# Fitting a nanobody to a mixed acidic and nonpolar surface

A protein surface that mixes carboxylates with nonpolar side chains poses a chemical dilemma. Covering the nonpolar groups releases water favorably, but stripping water from the neighboring acids is costly unless the binder offers them new partners. The site considered here, on a group-specific protein from the Terrabacteria group, is such a surface, built from β-strands and adjoining loops. None of the binders described has been made or assayed, and all structures and effects on binding are predictions.

Target sequence: MVEVCILDWKLTIDKEKTNALYMTHLQAGDPLAYQNFILANEKLDEELLHFSKSLGLNLQQPTLLNAFPVDGQQIMYSGYYTVCGEIVEGEMDAWDVIIGEHCFSLVEEESILALTEPHFHIGFEVVLQWLLPQSLELMKK

Starting nanobody sequence: QLQLVESGGGLVQAGGSMRLSCAASRNIRSSLVGWHRQAPGKQRELVAKILGDSTDYADSVKGRFTISRDNTKNTVYLQMNSLKVEDTAVYYCAAESFLLDKTYWGQGTQVTVSS

Residues are numbered sequentially along each chain, without an antibody numbering scheme. Each variant is compared with its parent, the best design up to that point. The starting nanobody has no reliably predicted placement on the target, so its contacts cannot be assigned.

## The CDR3 loop at positions 97 and 98

With S97H, predicted binding holds roughly steady. Whereas the parent's serine cannot be placed, the histidine rests against target W95 and hydrogen bonds to target E125. An imidazole ring is chemically suited to both partners, but these contacts bring no clear advantage, and the edit is not carried forward.

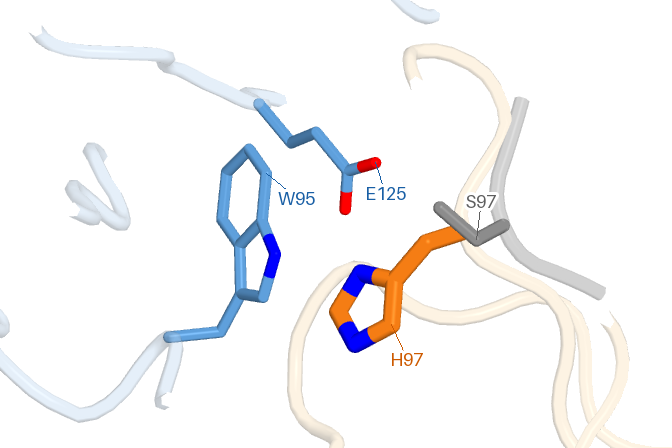
The S97H edit beside target W95 and E125, with the old side chain in gray, the new one in orange and target residues in blue. Throughout, dashed lines are the polar contacts of just the one model drawn; the text follows the consensus of the predictions, so the two can differ.

The predicted affinity of the S97N variant, set against the parent, comes out behind. Asparagine replaces a small hydroxyl with a larger amide, still neutral and polar. Neither design has a dependable pose, so no contact accounts for the decline.

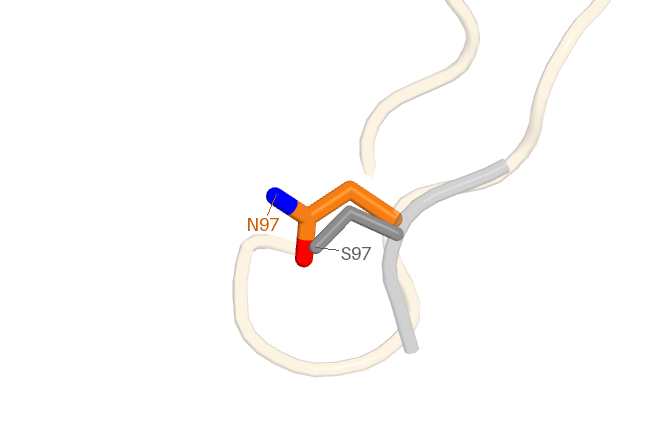
The S97N edit, with the old binder laid onto the new pose and no target residue close enough to draw.

What happens to modelled binding with F98R is that it goes down. An aromatic ring in CDR3 gives way to a flexible cation, and the complex remains unresolved. Adding positive charge is evidently no guarantee of improvement, even against an acidic target.

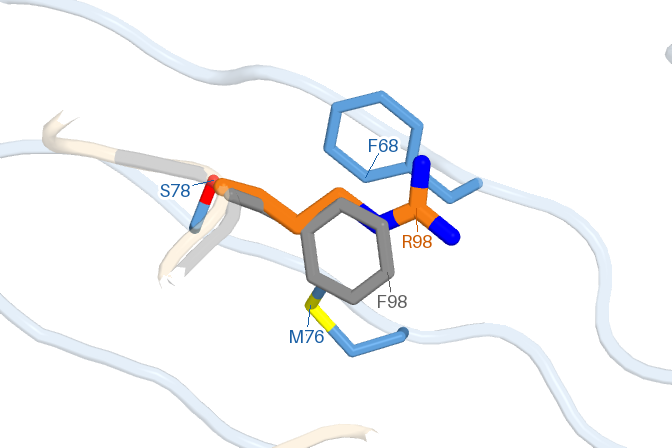
The F98R edit, shown with target F68, M76 and S78.

Computed affinity for the target after F98W is reduced. Tryptophan keeps the position aromatic but adds bulk and a polar NH. Ring size or shape may therefore matter, although there is no trustworthy geometry against which to check this.

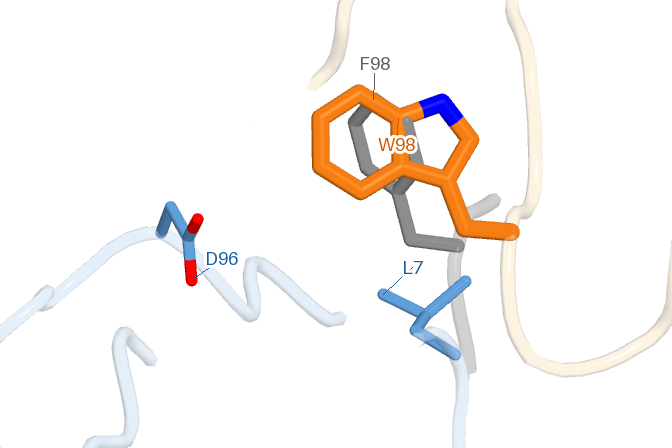
The F98W edit with target L7 and D96, the old binder laid onto the new pose.

## Across the three binding loops

For binding to the target, R29L is predicted to be harmful. This CDR1 edit keeps a hydrocarbon surface while removing a positive charge. The charge may be useful here, but the nanobody's placement is uncertain both before and after.

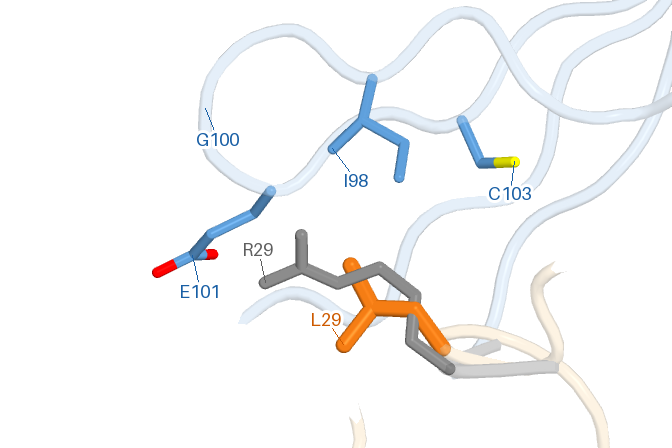
The R29L edit, shown with target I98, G100, E101 and C103.

With S97D, back in CDR3, predicted binding weakens. No reliable pose emerges. Repulsion between aspartate and the target's acids is plausible, though it cannot be the whole explanation at this position, since neutral asparagine also does worse than serine.

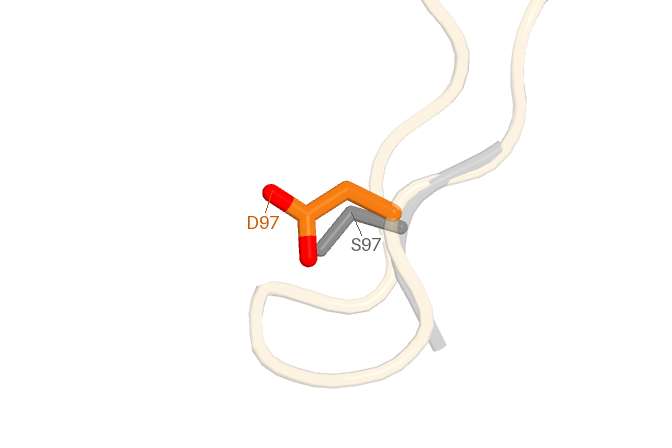
The S97D edit, with the old binder laid onto the new pose and no target residue within drawing distance.

Set against the parent, the F98L variant comes out behind in computed affinity. Leucine is hydrophobic but lacks the flat face of a ring. Contacts again cannot be assigned, yet the results for arginine, tryptophan and leucine together suggest a specific preference for phenylalanine.

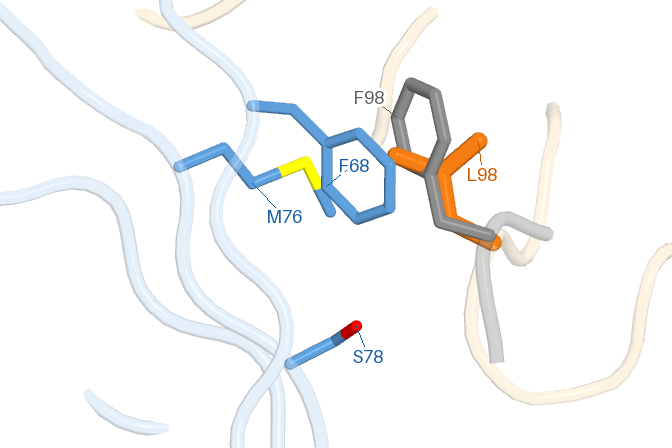
The F98L edit, shown with target F68, M76 and S78.

When S54Y is introduced, expected binding goes down. A small hydroxyl side chain in CDR2 becomes a bulky phenol, and the nanobody still finds no settled orientation. The cause is unresolved, and the starting sequence remains the parent.

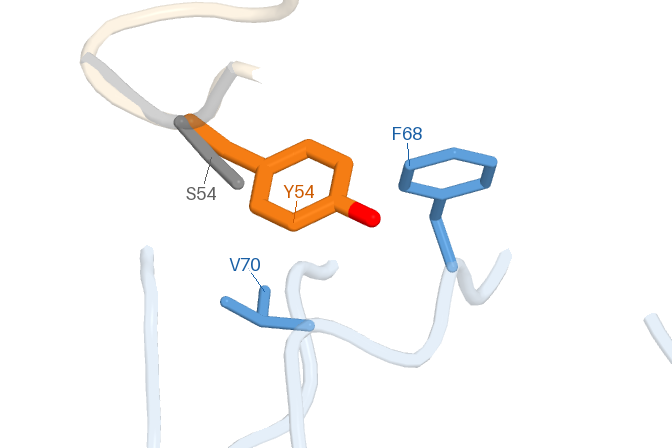
The S54Y edit with target F68 and V70, the old binder laid onto the new pose.

## CDR3 and the surface around target W95

Predicted affinity for the target after L99F is greatly improved. The leucine-bearing parent cannot be placed with confidence, whereas this variant takes up a defined position. Binder F99 lies against target G79, Y80, W95, V107 and E125, and its backbone hydrogen bonds to E125. Because glycine has no side chain, target G79 probably leaves a hollow among its larger neighbors, which a broad, rigid ring fills better than leucine does. This variant becomes the parent.

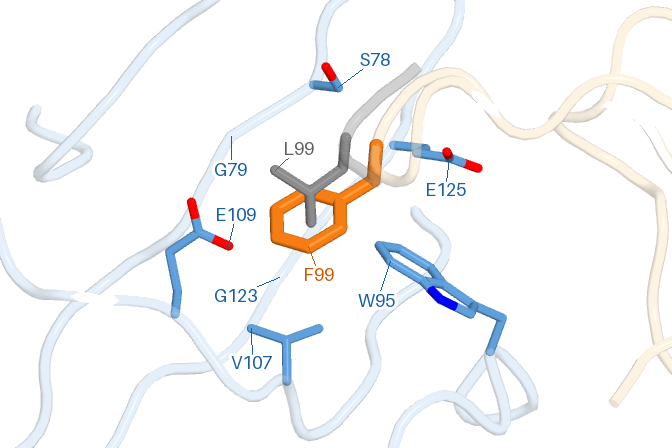
The L99F edit, shown with target S78, G79, W95, V107, E109, G123 and E125.

For modelled binding, S97R is beneficial. Serine only grazes target E125, while arginine extends along W95 and E125 and forms a salt bridge with the latter. Other loops adjust too. Binder R26 gains a salt bridge, and binder N27 a backbone hydrogen bond, with target D96. Meanwhile R26 loses its hydrogen bond to the backbone of target D93, and binder L51 leaves target M76.

A long cation suits an indole next to a carboxylate, but the gain may owe something to CDR1 as well. The earlier edits at position 97 lack F99 and so are not directly comparable. S97R is carried forward with L99F.

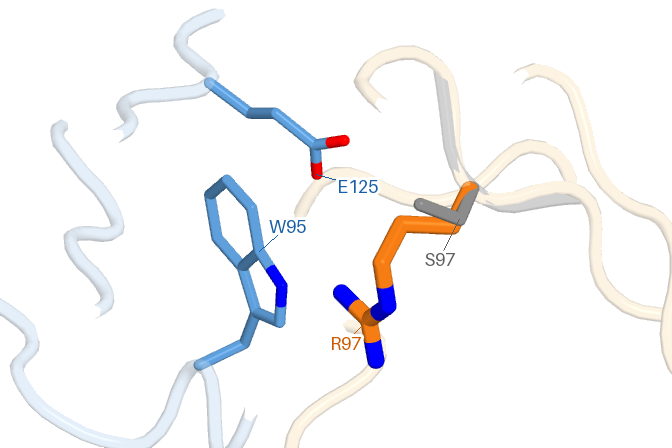
The S97R edit, shown with target W95 and E125.

## CDR1 and the acidic loops

With R26K, computed binding weakens. The parent's arginine forms salt bridges with target E91 and D96, whereas lysine merely brushes target E91, D93 and A94. Binder N27 also loses its backbone hydrogen bond to target D96, although binder L51 regains target M76. Since charge is conserved, the likely difference is arginine's reach and broad guanidinium group, which can engage separate carboxylates at once. R26 stays.

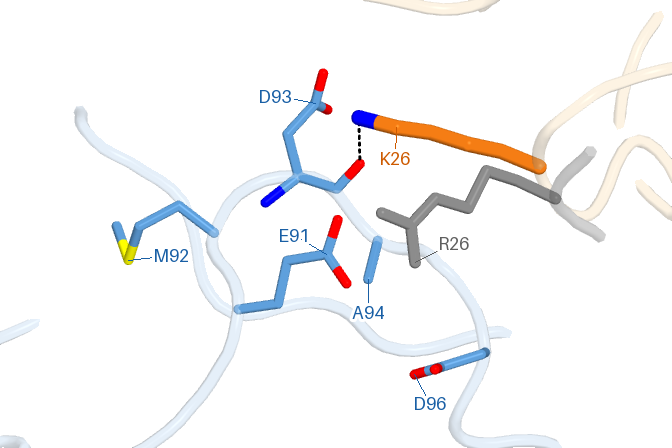
The R26K edit, shown with target E91, M92, D93, A94 and D96.

The predicted affinity of the R29K variant, set against the parent, comes out ahead. Arginine lies against target I98 and C103 without an ion pair. Lysine keeps that packing and also meets target E101 in a salt bridge, perhaps because its shorter chain puts the charge in a better place. This reading agrees with the earlier decline for leucine, which offers no charge.

Elsewhere, binder L51 returns to target M76, and binder R97 loses its salt bridge with target E125, so that ion pair appears dispensable. R29K joins S97R and L99F in the parent.

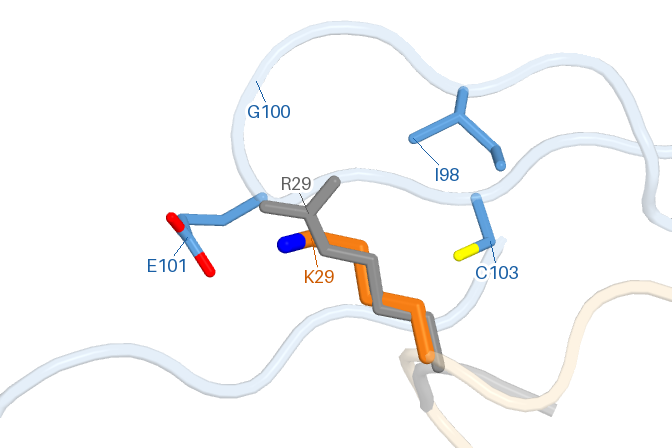
The R29K edit, shown with target I98, G100, E101 and C103.

## CDR3 against the target's strands

What happens to predicted binding with F99N is that it falls sharply. In the parent, the ring contacts target G79, Y80, W95, V107, E109 and E125, and the backbone hydrogen bonds to E125. With a small polar amide in its place, the nanobody can no longer be positioned reliably. The CDR1 salt bridges apparently cannot secure the pose without this packing, and the parent is retained.

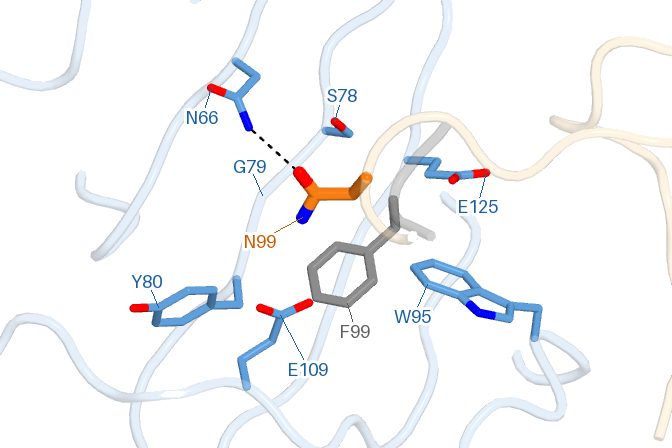
The F99N edit, shown with target N66, S78, G79, Y80, W95, E109 and E125.

Modelled affinity after F98L, now made in the improved parent, is greatly reduced. Binder F98 sits against target F68 and M76, with a backbone hydrogen bond to target E125, whereas the leucine variant has no dependable pose. A phenyl ring pairs well with another aromatic ring and with methionine's polarizable sulfur, and leucine probably cannot reproduce that fit. The edit is unfavorable in both backgrounds, and F98 stays.

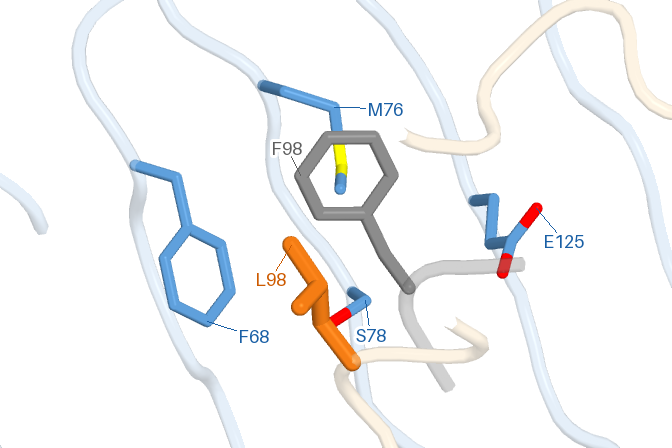
The F98L edit, shown with target F68, M76, S78 and E125.

For binding to the target, F99V is predicted to be very harmful. Of the broad patch that phenylalanine covers, valine reaches only target G79 and W95, and the backbone hydrogen bond to target E125 disappears. CDR1 loosens as well: binder R26 and N27 lose their bonds to target D96, and binder K29 leaves target I98.

Binder R97 recovers its salt bridge to target E125, while binder R26 and L100 settle against target A94 and D93, respectively. These gains do not compensate, which suggests that position 99 needs size and shape as well as hydrophobicity. The edit is set aside.

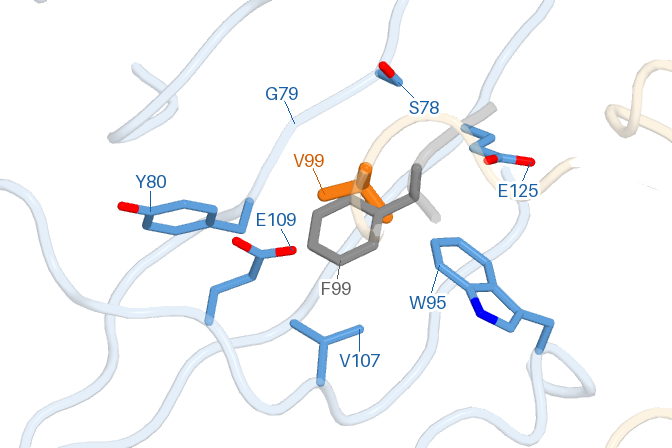
The F99V edit, shown with target S78, G79, Y80, W95, V107, E109 and E125.

With F99T, computed binding weakens severely. Threonine touches target W95 and E125, keeps the backbone hydrogen bond to E125 and adds another through its hydroxyl, but it gives up target G79, Y80, V107 and E109. Binder R97 pairs with target E125 again and binder L100 meets target D93, while binder N27 loses its backbone bond to target D96 and binder L51 leaves target M76. Extra polar bonds seem a poor substitute for the ring's packing, and the parent stands.

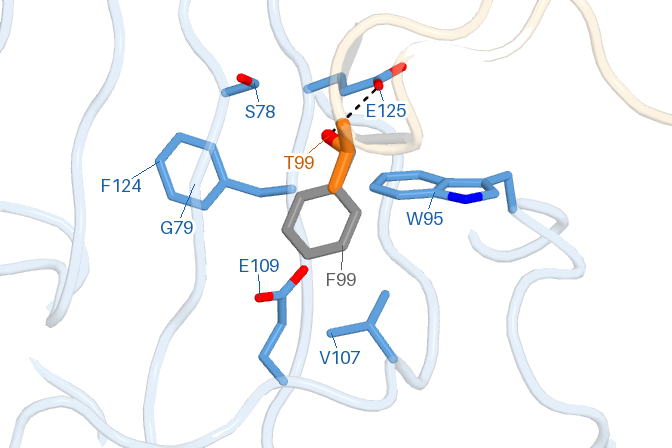
The F99T edit, shown with target S78, G79, W95, V107, E109, F124 and E125.

## The assembled interface

The best design carries R29K, S97R and L99F. It has a confidently modelled interface and is predicted to bind far better than the starting nanobody.

Final sequence: QLQLVESGGGLVQAGGSMRLSCAASRNIKSSLVGWHRQAPGKQRELVAKILGDSTDYADSVKGRFTISRDNTKNTVYLQMNSLKVEDTAVYYCAAERFFLDKTYWGQGTQVTVSS

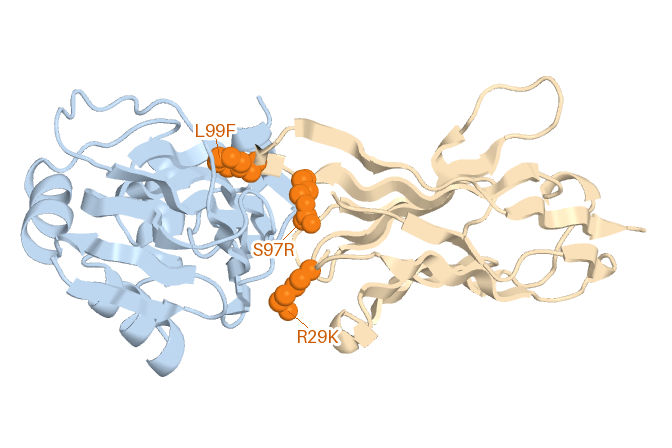
The final complex, with the target in pale blue, the binder in pale orange and the side chains that differ from the start as orange spheres.

Above all, the predictions favor adjacent phenylalanines in CDR3. Binder F99 covers the patch around target G79, Y80, W95 and V107, binder F98 meets target F68 and M76, and both backbones hydrogen bond to target E125.

Around this core they favor cations matched to their positions: arginine at 97 against target W95, arginine at 26 between target E91 and D96, and lysine at 29 beside target E101. Binder N27 and S30 add hydrogen bonds, and in CDR2, L51 covers target V70, M76 and V127 while the D53 backbone bonds to target Q74, though no edit tests these residues. Serine at 54, which hydrogen bonds to target D71, is preferred to tyrosine in the starting background.

The predictions argue against aliphatic or small polar residues at 99, against leucine, arginine or tryptophan at 98, and, at least in the starting background, against asparagine or aspartate at 97 and leucine at 29. They also discourage treating lysine and arginine as interchangeable, since each is preferred where its geometry appears to suit the target's carboxylates.